The starting design was a minibinder of three helices, modelled against ribokinase from Francisella orientalis.

Target: MAFICVDSQGQNIINVVMGVNAKLDQQILDKHNQKIQQANIILTQLETPLETIEYLVDKITDKQTFILNPAPARELPQELLKKVDILTPNETEVSILSGIEVKDVNTAKQAAKELHNKGVAIVIITLGEQGALLSKNHGQEQELFATKKVDVVDTTAAGDTFNGVLVFCLDKGLSIEQSIKIANTAAALAVTVEGAEDSAPTLEKLNTYLEQKI

Starting binder: QTLVEFLRELSEVATAFLIDGIQRRDPGSPRLEERRARVRELFAEAFVEHLEEDDFEDVRAIFSER

In silico complex, binder last:
Amino acid sequence: MAFICVDSQGQNIINVVMGVNAKLDQQILDKHNQKIQQANIILTQLETPLETIEYLVDKITDKQTFILNPAPARELPQELLKKVDILTPNETEVSILSGIEVKDVNTAKQAAKELHNKGVAIVIITLGEQGALLSKNHGQEQELFATKKVDVVDTTAAGDTFNGVLVFCLDKGLSIEQSIKIANTAAALAVTVEGAEDSAPTLEKLNTYLEQKI
Amino acid sequence: QTLVEFLRELSEVATAFLIDGIQRRDPGSPRLEERRARVRELFAEAFVEHLEEDDFEDVRAIFSER
Repeated sequence: MAFICVDSQGQNIINVVMGVNAKLDQQILDKHNQKIQQANIILTQLETPLETIEYLVDKITDKQTFILNPAPARELPQELLKKVDILTPNETEVSILSGIEVKDVNTAKQAAKELHNKGVAIVIITLGEQGALLSKNHGQEQELFATKKVDVVDTTAAGDTFNGVLVFCLDKGLSIEQSIKIANTAAALAVTVEGAEDSAPTLEKLNTYLEQKI
Repeated sequence: QTLVEFLRELSEVATAFLIDGIQRRDPGSPRLEERRARVRELFAEAFVEHLEEDDFEDVRAIFSER
């Protein structure tokens, strides 16, 4: 699992805390404390043990933005959700977190409002081929950012790509709306790269596919 | 920062997260490391094409040179 720490001077520092799955702990976080405190944006996932995430969040300051990609799906304590500035769930994850079965844009809007009630400031729900729903201001500002070029199957690698690009764009001073548009483009391309690898993993086949698109 | 520098960095970030995500699911996938530079080029081409659209005029303006 990688934590992405982006410093305030615009240098893209991917601080990889190589605490894979169950091994990231308080001692490893303390070893990297100076880098963590210098970052503008902290991004984490749920492959890291929950108690480690809770320890990290207690050290995050009001000047830092905490983004949580809640993958893999699980329930979370409301005390953690209250500290999340931006939550980036997919349909399955948001259904579990909100208690509302999400199966379309309308139920996604309802689930986002429930997460705001639980204290999350901004919710971005990835909806596969329907794109991404942005919800902010307690659900009073909701916008769907559609994807139009690819049959998108939600994949873990596409989700990772979306989150990484989102964080990078936000750190560069882009609005969240602009950042989601660019992240959608990145995630759509990630799906095509990943699909070519799975079915016939040669560079020639990938190049042929992308050249036909152009 | 220039638009060219932004696009280069953006492509590097997208590539890094994609490859890391795939390698976590399939650690024995050696072909992706061989493809890193080409994947970065594909991201860069896609981002250039999309950022030329009218919806991104304000993004392009952020990165004008001083």

Helix 1 lay along target F168, D160 and E194, helix 2 covered I182 through L189, and helix 3 reached L174 and Q178. Residues numbered above 66 are the target's, and lower numbers are the binder's unless marked. All structures and binding outcomes here were computed, not measured.

## Round 1

F17V, D26Y, R38K and F56A came first. F17 had packed on D160, G164 and target I4, and F56 on K181 and I182; D26 and R38 made little contact. Predicted affinity held steady, and the starting design remained the current lead. V17 kept D160, Y26 reached E197 and A56 only brushed Q178, suggesting that neither phenylalanine was essential.

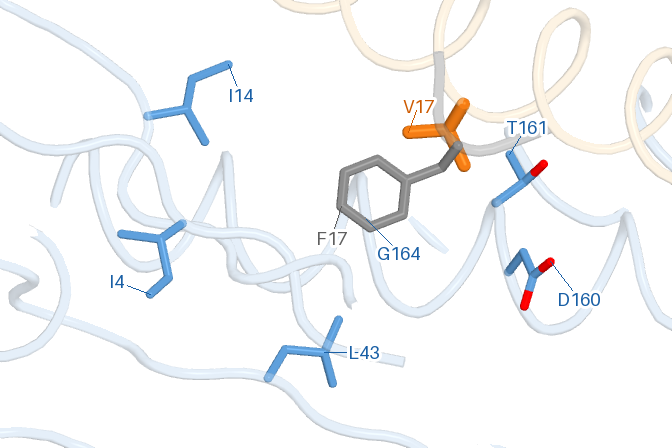
F17V near D160, G164 and target I4, with the old side chain gray, the new one orange and target residues blue. Each close-up shows one of several predicted models, with close polar atoms joined by dashes; a bond that most other predictions lack is treated as absent in the text.

## Round 2

A14Q enlarged a residue that grazed T161 and V165, while F17Y added a hydroxyl to the ring against D160 and G164. Predicted affinity fell sharply. Q14 hydrogen-bonded to the A186 backbone, but the binder shifted, separating L18 from V193 and I22 from E194. The added bulk may have crowded helix 1.

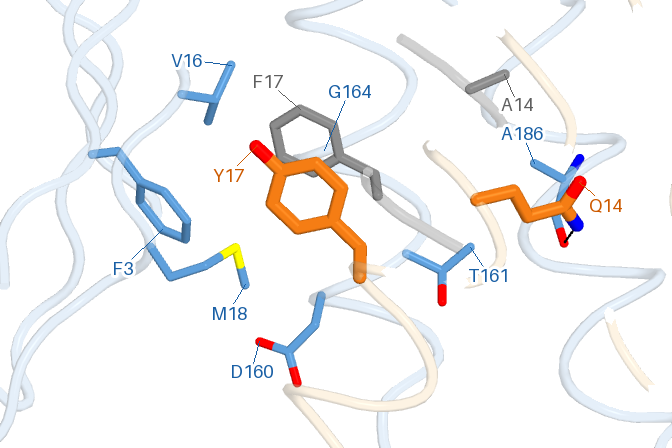
A14Q and F17Y near D160, T161, G164 and A186.

## Round 3

H50F and D55E changed a histidine resting on T185 and an aspartate just reaching K181. The pair was predicted to be advantageous and became the current lead. F50 covered both T185 and L189, plausibly a better hydrophobic fit, while K181 gained a backbone hydrogen bond with E55 and a salt bridge with D58.

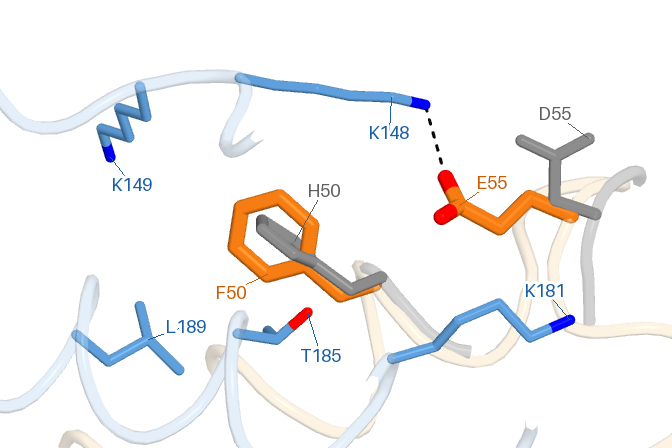
H50F and D55E near K181, T185 and L189.

## Round 4

F17V, F50L, E55D and I62Q altered the F17 contacts around D160, both new residues from round 3, and an isoleucine packed on L174. Predicted affinity rose, and all four were carried forward. In a shifted pose, L50 and F47 packed on I182, while D55 paired with K181 and made a backbone hydrogen bond with Q178. V17 kept only D160, and Q62 grazed K172. Better seating around I182 may have helped, though no substitution can be credited alone.

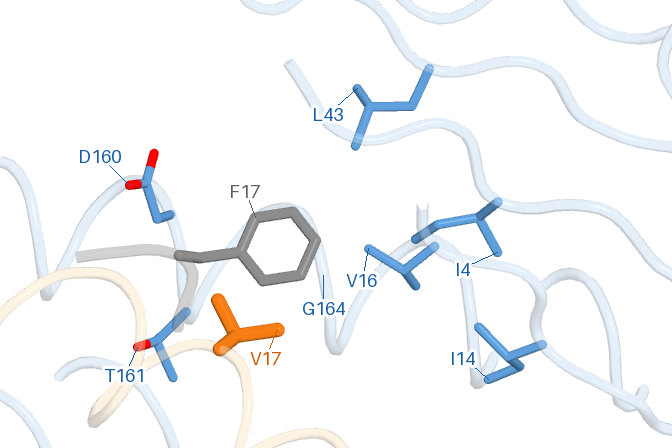
F17V near D160, T161, G164 and target I4.

## Round 5

Q1E, L10E, L51F and F56D were combined. Q1 had hydrogen-bonded to K172, L10 had packed on F168, and L10, L51 and F56 all touched I182. The set was predicted to be severely damaging. No reliable pose emerged, perhaps because acidic side chains could not replace hydrophobic packing around I182.

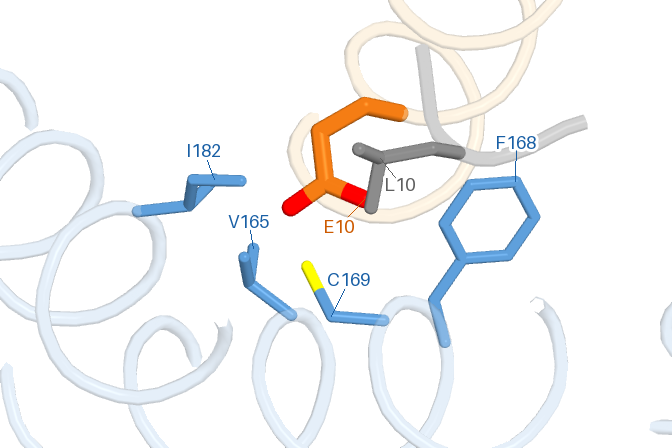
L10E near V165, F168, C169 and I182.

## Round 6

Next came E9K, L32M, F56W and D58R. E9 had paired with K172, L32 and D58 had contacted E197 and Q178 respectively, and F56 had covered Q178, K181 and I182. Predicted affinity fell. W56 kept its partners, but M32 and R58 had none, and K9 put a positive charge beside K172, which also lost Q1. Charge repulsion probably contributed.

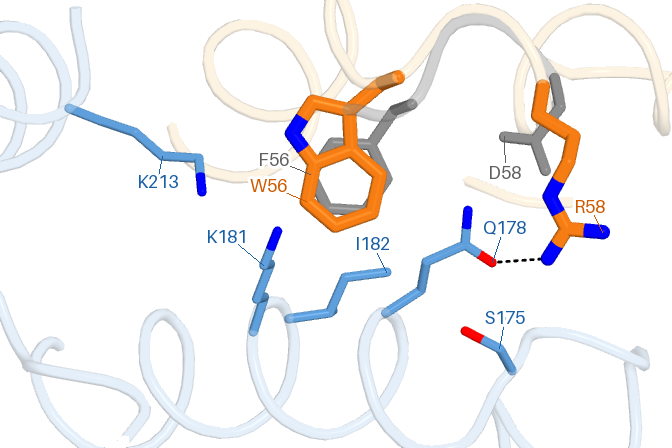
F56W and D58R near Q178, K181 and I182.

## Round 7

L10F enlarged the leucine on F168 and I182, R31D reversed a charge paired with E197, and F56L and F63A trimmed rings near I182 and L174. Predicted affinity dropped steeply. F10 reached V165 and A186, but F47 lost T185 and A186, L51 lost I182, and D31 touched nothing steadily. The larger ring may have displaced helix 2.

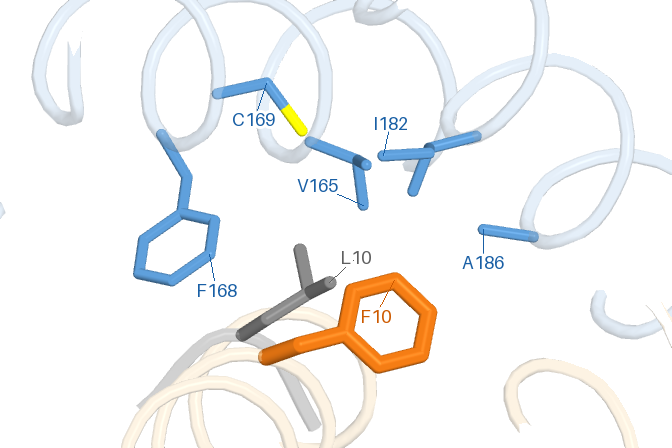
L10F near V165, F168, I182 and A186.

## Round 8

E34K changed a residue that skimmed L203, and F43L replaced the ring on A186 and L189. Together they were predicted to be damaging. L43 kept both partners and K34 reached D198, though the pose moved. The contacts offered no clear explanation.

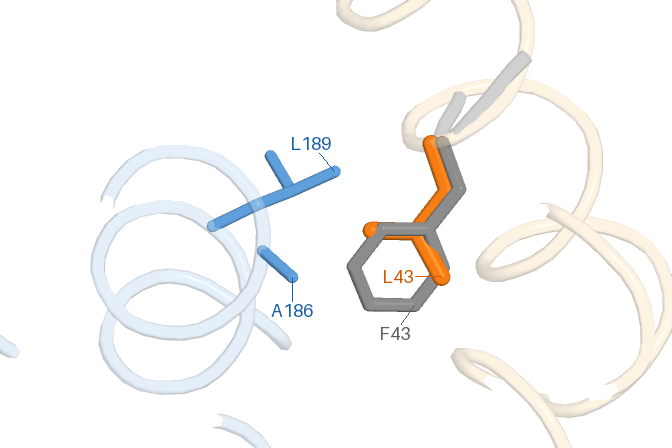
F43L beside A186 and L189.

## Round 9

S29D, R35V, D55E and F56A affected a hydrogen bond to E197, packing on L203, and the loop contacts with Q178, K181 and I182. The set was predicted to be tolerated but did not replace the current lead. D29 sat near the like-charged E197, V35 met L210, and both loop residues largely disengaged. New contacts from V59 and Q62 to Q178 may have compensated.

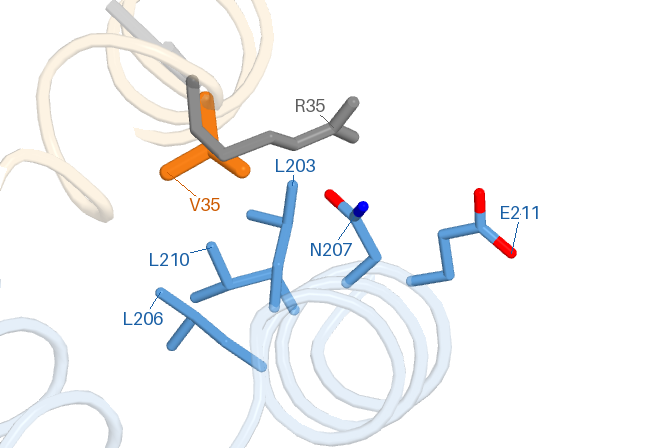
R35V near L203, N207 and L210.

## Round 10

F6K and L10V replaced residues packed on F168, while L32F and L42Y enlarged leucines at E197 and near L189. Predicted affinity fell drastically, and the binder had no dependable placement. Stripping hydrophobic cover from F168 was a plausible cause.

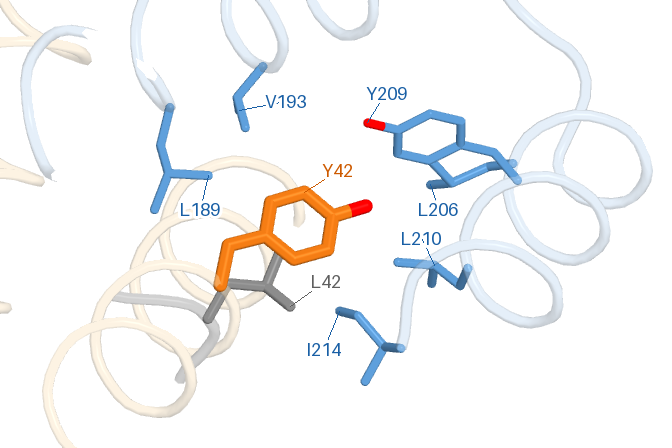
L42Y near L189, V193 and L206.

## Round 11

L42Y, F47Y, E53K and F56Y followed. L42 had grazed L189, F47 had covered I182, T185 and A186, E53 had no steady partner, and F56 lay on Q178, K181 and I182. The combination was predicted to be damaging. Y42 hydrogen-bonded to T192 and Y47 to the target backbone, but the pose shifted, L50 and Y56 left I182, and K53 approached K148. The new bonds apparently did not offset lost packing and repulsion.

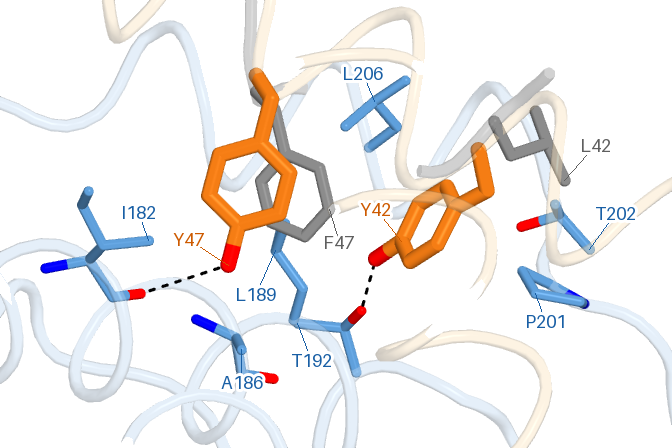
L42Y and F47Y near I182, A186, L189 and T192.

## Round 12

F6E and L10K charged two residues on F168, R35P put proline in helix 2 by L203, and F43M replaced the ring on A186 and L189. A large fall in predicted affinity followed. The binder adopted a different pose, with E6 paired to K172, K10 hardly reaching F168, and M43 on V165 and F168. Charges probably suited this hydrophobic patch poorly, and proline may have disturbed the helix.

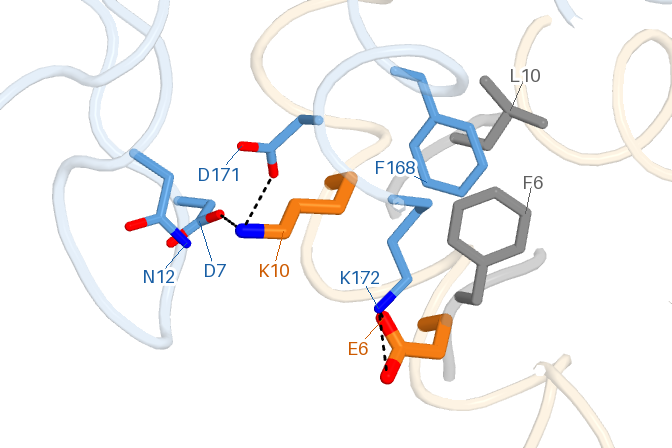
F6E and L10K near F168, D171 and K172.

## Round 13

F6Y, I22K, L32M and R35K changed residues that packed on F168, E194, E197 and L203, respectively. They were predicted to be highly damaging. K22 paired with D154 and hydrogen-bonded to the nearby backbone, but the binder shifted, Y6 lacked the L174 contact, and M32 and K35 made only glancing contacts. Burying the lysine may have cost more than its bonds returned.

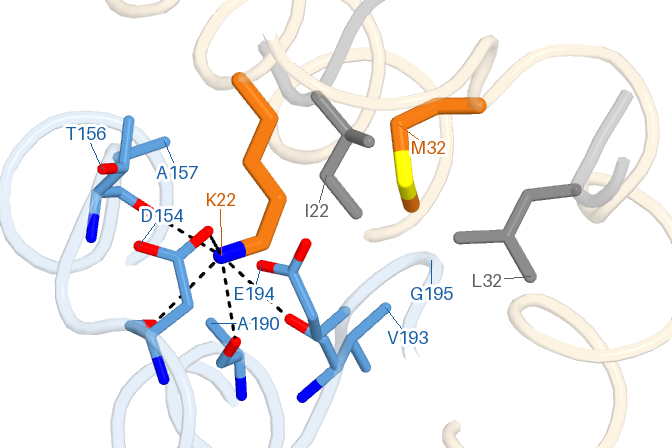
I22K and L32M near D154, T156, V193 and E194.

## Round 14

R31F, L42K, F43Y and F63A replaced the arginine paired with E197, a leucine near L189, the ring on A186 and L189, and a ring skimming L174. Predicted affinity declined. In a shifted pose, F31 packed on P201 and L206, K42 paired with D198, and Y43 hydrogen-bonded to the A186 backbone. Losing the R31 salt bridge or burying a hydroxyl could have been responsible.

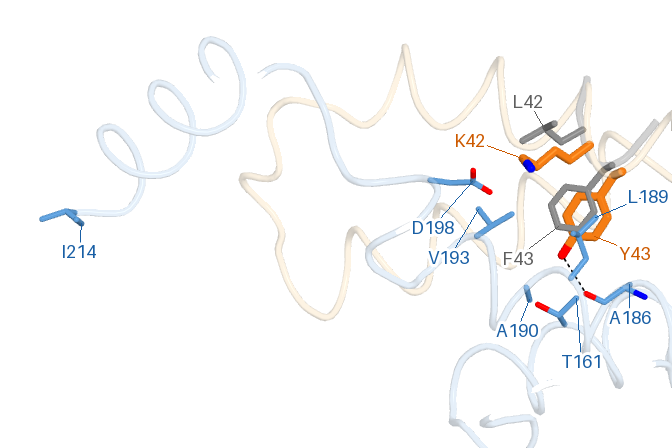
F43Y and L42K near A186, L189 and D198.

## Round 15

S29Y and R35T changed the serine bonded to E197 and the arginine on L203. Predicted affinity was essentially unchanged, and the current lead stayed. Y29 packed on E197, T35 lost contact, and R38 bonded to N207. As in round 9, these positions appeared forgiving.

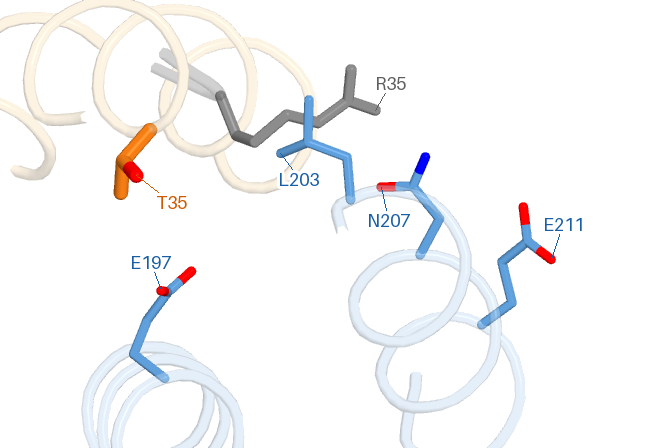
R35T near E197, L203 and N207.

## Round 16

V13T added polarity against F168, and F43I replaced the ring on A186 and L189. Predicted affinity fell markedly. T13 still touched F168, but I43 lost A186 as the pose shifted. Either a hydroxyl on the hydrophobic patch or poorer filling at position 43 could explain it.

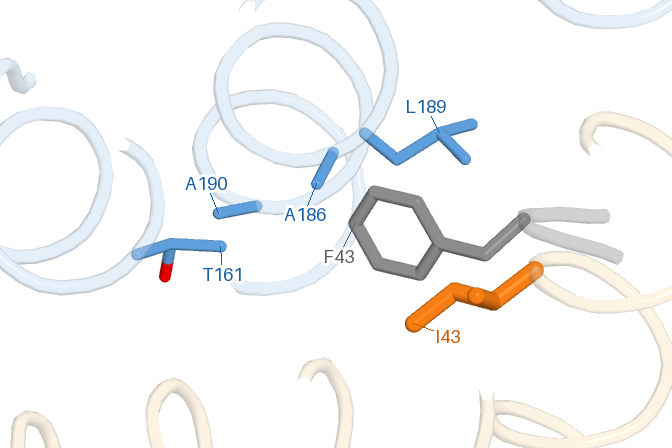
F43I near A186, L189 and A190.

## What this target wants

The best design came from round 4, differed from the start by F17V, H50L and I62Q, and had a confidently predicted interface.

Final binder: QTLVEFLRELSEVATAVLIDGIQRRDPGSPRLEERRARVRELFAEAFVELLEEDDFEDVRAQFSER

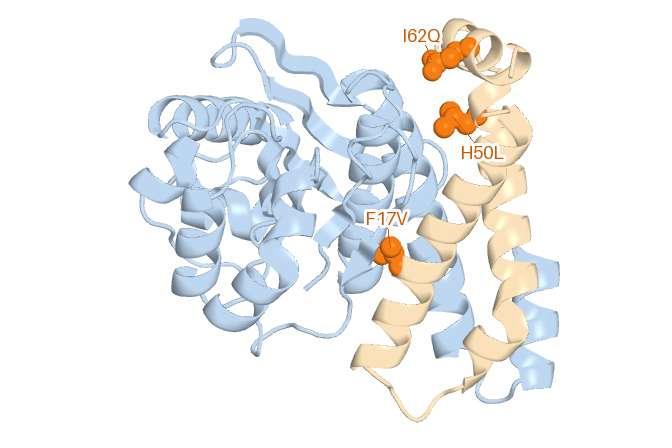
The final complex, with the target pale blue, the binder pale orange and side chains that differ from the start as orange spheres.

The predictions favored hydrophobic cover on two patches: F6, L10 and V13 against target F168, and F43, F47, L50 and L51 along target I182 through L189. Every design that changed F6, L10 or F43 did worse, even with conservative replacements, although other substitutions always came along.

At the edges, they favored complementary charges, with E9 facing K172 and R31 facing E197. Valine sufficed at position 17, and positions 29, 35 and 56 accepted quite different side chains. The predictions argued against charges or hydroxyls on the hydrophobic patches, extra bulk at positions 10 and 14, and new hydrogen bonds gained at the expense of existing packing.